Biochemist: The target is a YokE-like PH domain-containing protein from Acidihalobacter aeolianus: MAKQSGDDRFLTRRELKHLPELLLDDEQVISFASGIMDGNSWLIALTDMRIIFINKKFLWGMEFTSINLNQINAITGRTGIVMGAIAIEDGASTRTIKNVLKRCVNPFVQSANQALFALRQPRGA

The starting binder is a nanobody: EVQLVESGGGLVQPGGSLRLSCAASGRIFINNAMGWYRQAPGKGRELVAGINTNINEIGYADSVKGRFTISRDNAKNTLYLQMNSLRPEDTAVYYCAFDNFGLDIYDEDDYEYWGQGTLVTVSS

Predicted starting complex, target first:
């Protein structure tokens, strides 16, 4: 993850120091994965409320978007020999992050599915 | 902002044991990386042991395998290092290291936060 390119060195970490500023007061970050989507480097952060997509551009050009967990229909992972992919399906589209390190795919997908399950537990469940 | 509080260092005879503790507080993600590094006089800082809970990885330096055990109390965000069969070459300042993103426990530059260090002296 950290060795995908020289562009990920200090700039990515400086931009990610601002991630807590985007979180709601009681929002908890659970897991991370990194890969390529639409030709760009993205970091995806799983929280107990949503998945946040963070585009790893230059410091002043970093882009954020998110999908609330309650709007996610499916999260699936695929692994090859060294790399894998994570696909996130909402009602409108599927976002696929490719070139994810193999060892990161299953932990992220499992944590995401656990978070989806926990979110959909009603009080009487 | 993450703060690290280390304890447990001291003077011990060769063959003895010490247990280091590091309590982390602040804006801490559920999964993260923590590690112990050490720096002996005149040497660079080196990894002793690390834990990455994002991918369930634990690593040790070859020089401490079988003698040191890293562990973590996730509820307290506290990292431990049990050091047994201590040798004079284990004498160093031991540093706790922490990173919320937890990508590579073996890369010193991946850790954003560091404790002030606790001195371990192994001597007669």
């Amino acid at each position: 993850m950290a060795k995908q390119s020289g562009d990920d060195r200090f700039l990515t970490r400086r931009e990610l120091k601002h991630l807590p500023e985007l979180l709601l007061d009681d929002e908890q970050v659970i897991s991370f994965a990194s890969g390529i989507m639409d030709g760009n480097s993205w970091l995806i952060a799983l929280t107990d409320m949503r998945i946040i997509f963070i585009n790893k551009k230059f410091l002043w050009g970093m882009e954020f978007t998110s999908i609330n967990l309650n709007q996610i229909n499916a999260i699936t992972g695929r692994t090859g020999i060294v790399m894998g992919a994570i696909a996130i399906e909402d009602g409108a589209s599927t976002r696929t992050i490719k070139n994810v390190l193999k060892r990161c795919v299953n932990p992220f997908v499992q944590s995401a599915n656990q978070a989806l399950f926990a979110l959909r537990q009603p009080r009487g469940a | 902002e993450v703060q690290l509080v280390e304890s447990g260092g001291g003077l011990v005879q060769p063959g003895g044991s010490l247990r280091l503790s590091c309590a982390a507080s602040g804006r801490i993600f559920i999964n993260n990386a923590m590690g112990w590094y050490r720096q002996a006089p005149g040497k660079g800082r080196e990894l002793v042991a690390g834990i990455n809970t994002n991918i369930n990885e634990i690593g040790y330096a070859d020089s401490v395998k079988g003698r040191f055990t890293i562990s973590r109390d996730n509820a307290k965000n506290t990292l431990y290092l049990q050091m047994n069969s201590l040798r004079p070459e284990d004498t160093a300042v031991y540093y706790c290291a922490f990173d919320n993103f937890g990508l590579d426990i073996y890369d010193e530059d991946d850790y954003e936060y560091w404790g002030q260090g606790t001195l371990v002296t192994v001597s007669s």

Where does it sit?

Structural biologist: Numbering each chain sequentially, CDR3 meets the target's helical residues Arg13, Leu16, Lys17 and Leu19. CDR1 and CDR2 lie along its Ile30–Phe32 strand and the preceding loop. All the structures and binding verdicts here come from computation, not experiment.

Biochemist: Binder Ile30 rests against target Gln28, Val29 and Ile30. Any binding penalty from I30F?

Structural biologist: None predicted, and no bonus either. Phenylalanine keeps the backbone hydrogen bond to Val29 but stops packing against it. The start remains the incumbent, the best design so far, on which each variant is built.

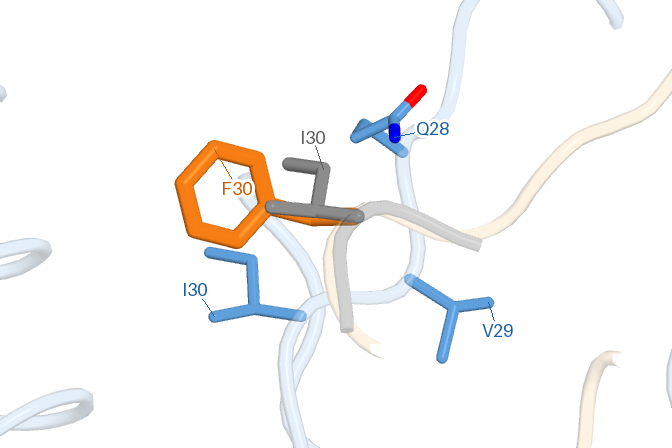
I30F beside target Gln28, Val29 and Ile30, with the old side chain gray, the new orange and target residues blue. Only one of the repeated predictions is pictured each time, with dashes for its possible hydrogen bonds; the text follows the consensus of the predictions, so the two can differ.

Biochemist: Binder Phe29 touches target Leu19, Val29 and Phe32, while Asn31 hydrogen-bonds to target Ile30's backbone. Weaker or stronger with F29M/N31F?

Structural biologist: Predicted weaker. No reliable pose emerges, and I can't separate the two changes.

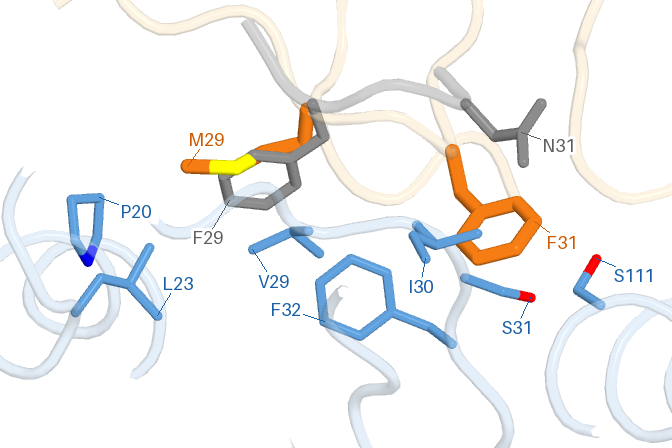
F29M/N31F overlaid on the earlier pose, near target Leu23, Val29, Ile30 and Phe32.

Biochemist: N31R alone replaces that hydrogen-bonding asparagine. Is it a poorer binder than the incumbent?

Structural biologist: Yes, computed to be poorer, again without a dependable pose. Both replacements are bulky, so a short polar side chain may suit this strand better.

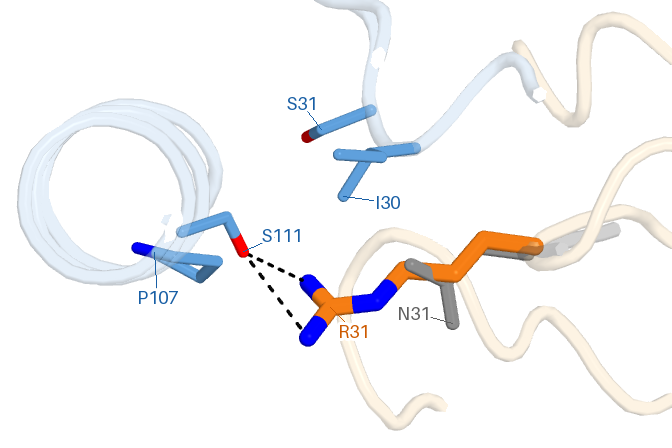
N31R with target Ile30, Ser31, Pro107 and Ser111.

Biochemist: Gly102 in CDR3 has no consistent target contact. Which binds more strongly, G102P or the incumbent?

Structural biologist: The variant is predicted stronger and becomes the incumbent. Proline packs against target Phe32, while binder Phe29 trades target Leu19 for Leu23. Added nonpolar contact and a stiffer loop could both help.

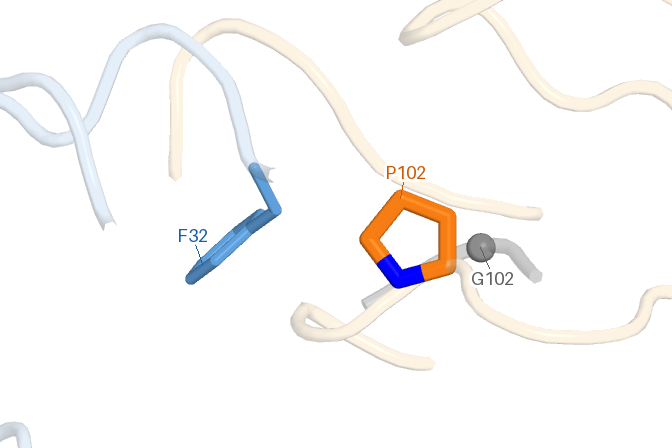
G102P with target Phe32.

Biochemist: Asp99 in CDR3 forms a salt bridge with target Arg13. Does D99Q favor or disfavor binding?

Structural biologist: It favors predicted binding and is kept. Gln99 makes no lasting contact, but binder Phe101 gains target Pro20 and Val29, and binder Ile30's backbone hydrogen bond moves from Val29 to Gln28. Giving up the bridge may let the loops settle better.

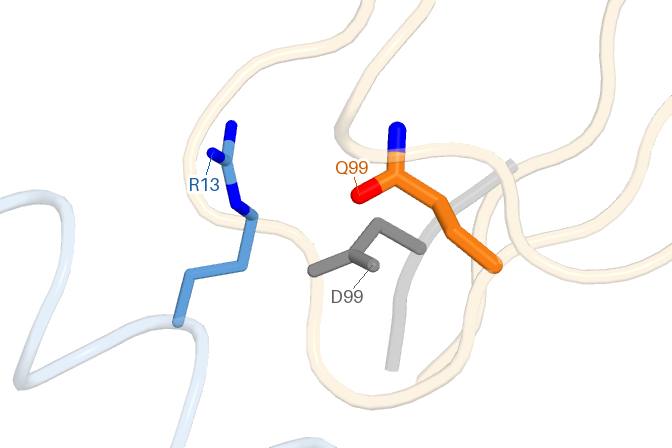
D99Q with target Arg13.

Biochemist: Binder Phe29 now touches target Pro20, Leu23, Gln28 and Val29, and Asp107 in CDR3 pairs with target Arg9 and Arg13. Is F29Y/D107H likely to make the binder stickier?

Structural biologist: Yes, predicted stickier, and both changes carry forward. Tyr29 keeps Pro20 and Leu23, while His107 packs against Arg9 and hydrogen-bonds to it. These contacts don't readily explain the gain, and neither change can take sole credit.

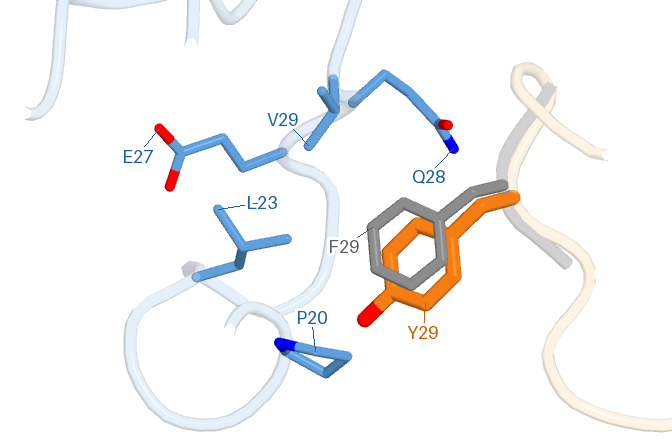
F29Y with target Pro20, Leu23, Glu27, Gln28 and Val29.

Biochemist: In CDR3, Phe101 nestles among target Leu16, Leu19, Pro20, Val29 and Phe32, while Asp110 pairs with target Arg9 and touches Arg13. Any penalty from F101Y/D110A?

Structural biologist: Yes, a large predicted penalty. There is no trustworthy pose, and either change could be responsible.

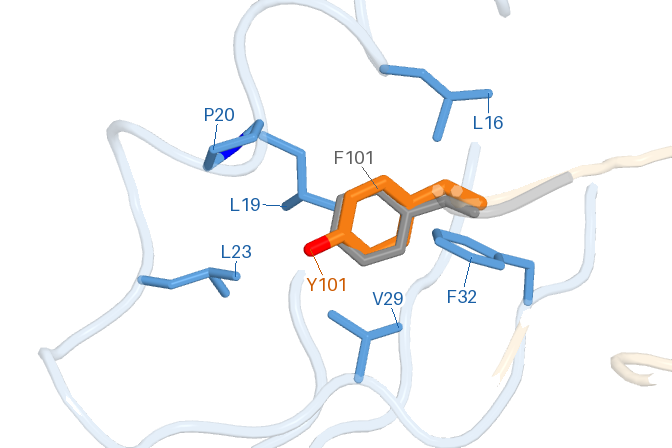
F101Y from the paired variant, with target Leu16, Leu19, Pro20, Val29 and Phe32.

Biochemist: And F101Y alone, in that same hydrophobic patch: weaker or stronger?

Structural biologist: Predicted far weaker, with the pose still uncertain. The added hydroxyl is enough, perhaps because burying it among nonpolar side chains is costly.

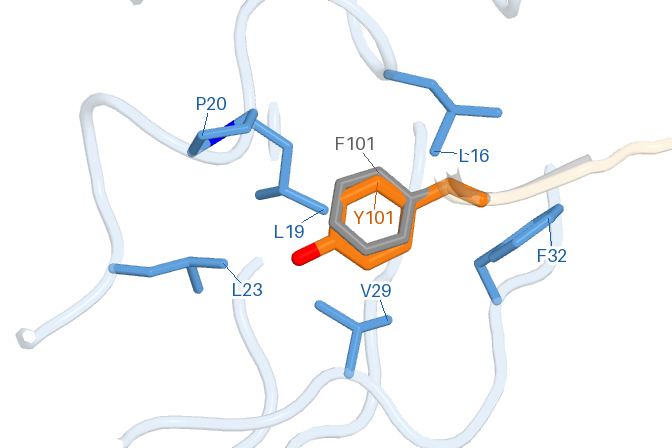
F101Y overlaid on the earlier pose, among target Leu16, Leu19, Pro20, Val29 and Phe32.

Biochemist: Asn100 in CDR3 lacks a steady target partner. Is N100Y a poorer binder than the incumbent?

Structural biologist: Yes, modelled as poorer. Tyrosine reaches target Pro20, but that added contact doesn't explain the decline.

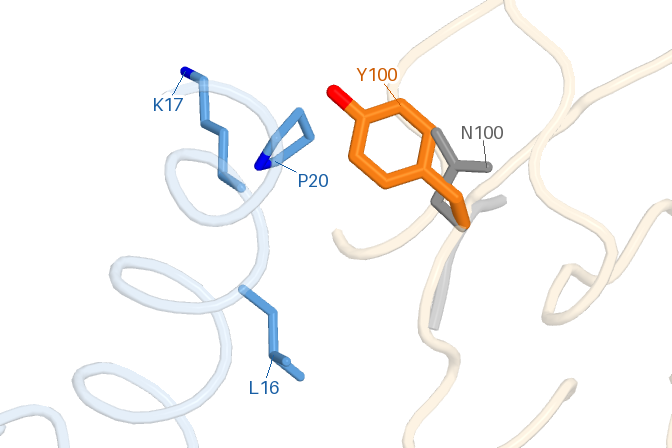
N100Y with target Leu16, Lys17 and Pro20.

Biochemist: D110A alone removes the binder carboxylate beside target Arg9 and Arg13. How does it rank against the incumbent?

Structural biologist: The incumbent is predicted to bind more strongly. Alanine loses the Arg9 salt bridge and only grazes Arg13, and binder His107 stops packing against Arg9. A negative charge probably suits this basic patch.

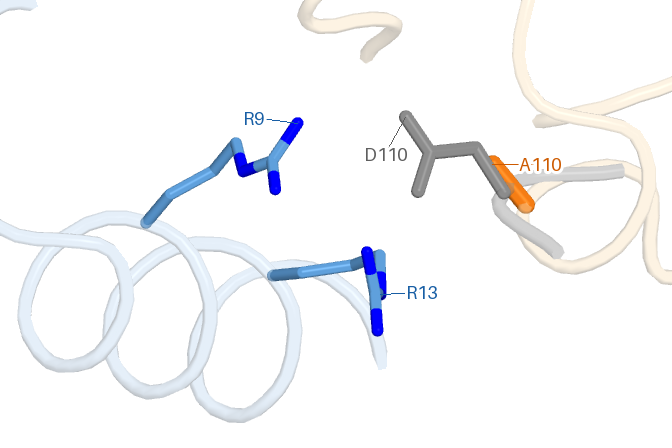
D110A with target Arg9 and Arg13.

Biochemist: Leu103 in CDR3 lies against target Arg9, Thr12, Leu16 and Phe32. Does L103Y favor or disfavor binding?

Structural biologist: It strongly disfavors predicted binding. Tyrosine hydrogen-bonds to target Ser5 and Asp8 but leaves Leu16 and Phe32. Arg9 gains a salt bridge to binder Asp109 while losing its bonds to binder Asp104 and His107. The new polar contacts apparently can't replace leucine's fit.

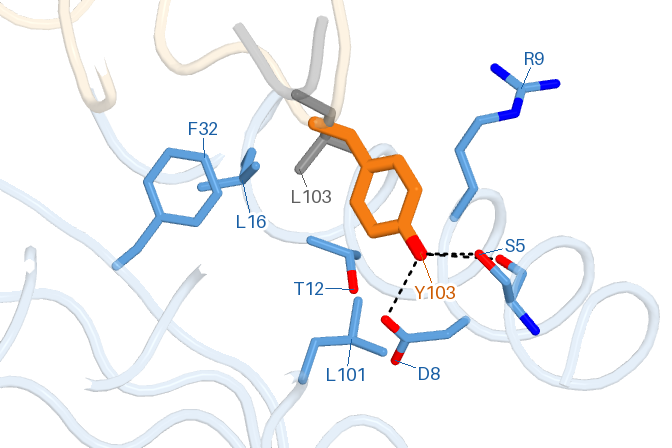
L103Y with target Ser5, Asp8, Arg9, Thr12, Leu16 and Phe32.

Biochemist: Back at binder Asn100, with no regular contact, is N100S likely to make the binder stickier?

Structural biologist: No, predicted less sticky. Serine finds no steady partner either, and the pose shifts, separating binder Tyr29 from target Pro20 and binder Leu103 from target Arg9. Since larger and smaller replacements both lose, asparagine may support the loop's shape.

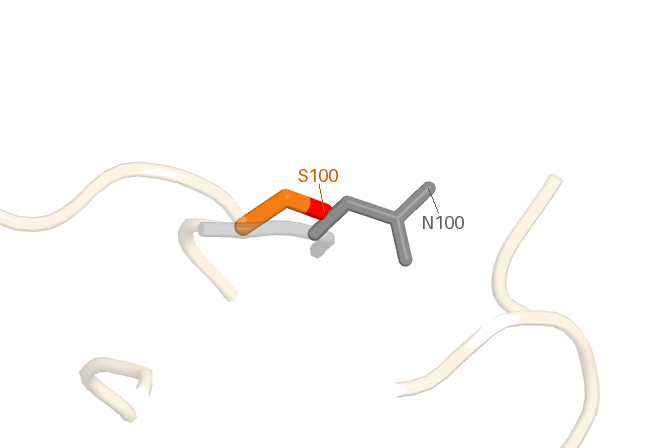
N100S, with no target residue close enough to draw.

Biochemist: Asn54 in CDR2 now just brushes target Ile30. Any penalty from N54H?

Structural biologist: None; it's a predicted bonus, giving a new incumbent. Histidine packs against Ile30 and hydrogen-bonds to its backbone, while binder Leu103 gains target Arg13. The ring plausibly offers this strand both surface and a polar partner.

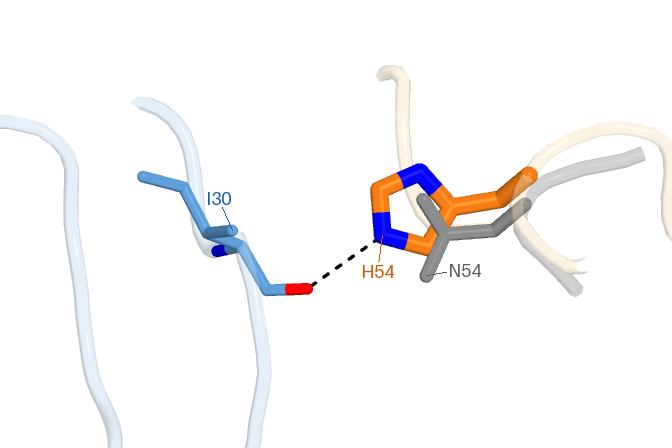
N54H with target Ile30.

Biochemist: In this incumbent, Phe101 occupies the same patch, its backbone hydrogen-bonding to target Arg13. Weaker or stronger with F101Y now?

Structural biologist: Far weaker in the prediction. Tyrosine keeps the packing partners but loses that bond, and binder His54 slides from target Ile30 to Ser31 and Phe32. Accommodating the hydroxyl may displace the binder.

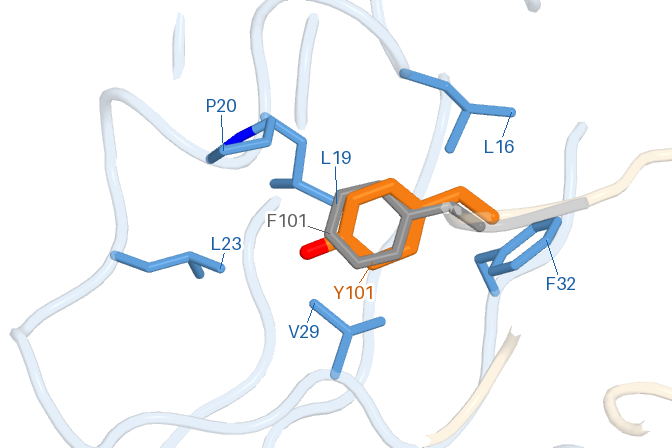
F101Y with target Leu16, Leu19, Pro20, Val29 and Phe32.

Biochemist: F101W puts a larger ring among those same target residues. Is it a poorer binder than the incumbent?

Structural biologist: Yes, predicted far poorer, with no convincing pose. Tryptophan and tyrosine both add bulk and a polar group, suggesting a snug, nonpolar site.

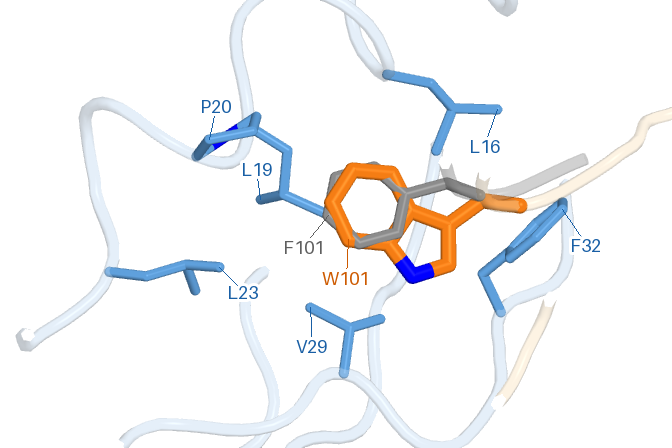
F101W with target Leu16, Leu19, Pro20, Val29 and Phe32.

Biochemist: Which design is best overall?

Structural biologist: F29Y/N54H/D99Q/G102P/D107H is predicted to bind far better than the start, with moderate confidence in its interface. Its sequence is: EVQLVESGGGLVQPGGSLRLSCAASGRIYINNAMGWYRQAPGKGRELVAGINTHINEIGYADSVKGRFTISRDNAKNTLYLQMNSLRPEDTAVYYCAFQNFPLDIYHEDDYEYWGQGTLVTVSS

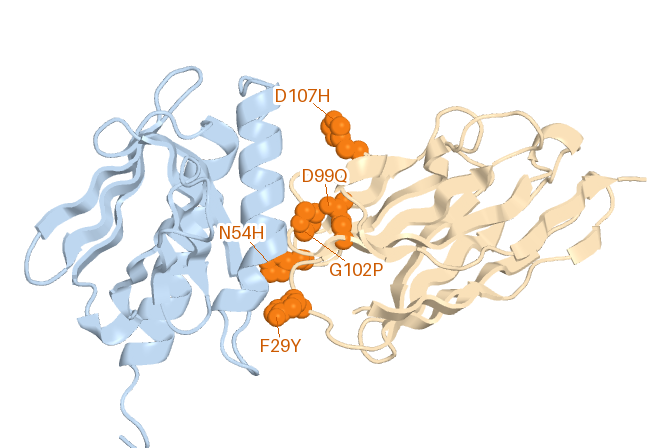
The final complex, with the target pale blue, the binder pale orange and the changed side chains as orange spheres.

Biochemist: What does this target want from a binder?

Structural biologist: The predictions favor a hydrophobic center on CDR3: phenylalanine at 101 among target Leu16, Leu19, Pro20, Val29 and Phe32, and leucine at 103 spanning the helix and Phe32. Gln99, Asn100 and Pro102 may position them. Nearby, binder Asp104, His107 and Asp110 give target Arg9 acidic and hydrogen-bonding partners.

Along the strand and adjoining loop, they favor an aromatic residue at binder position 29 against target Pro20 and Leu23, isoleucine or phenylalanine at 30 against target Gln28, and Asn31 and His54 bonding to target Ile30's backbone.

They argue against larger, more polar rings at 101, tyrosine at 103, bulk at 31, tyrosine or serine at 100, and removing the carboxylate at 110.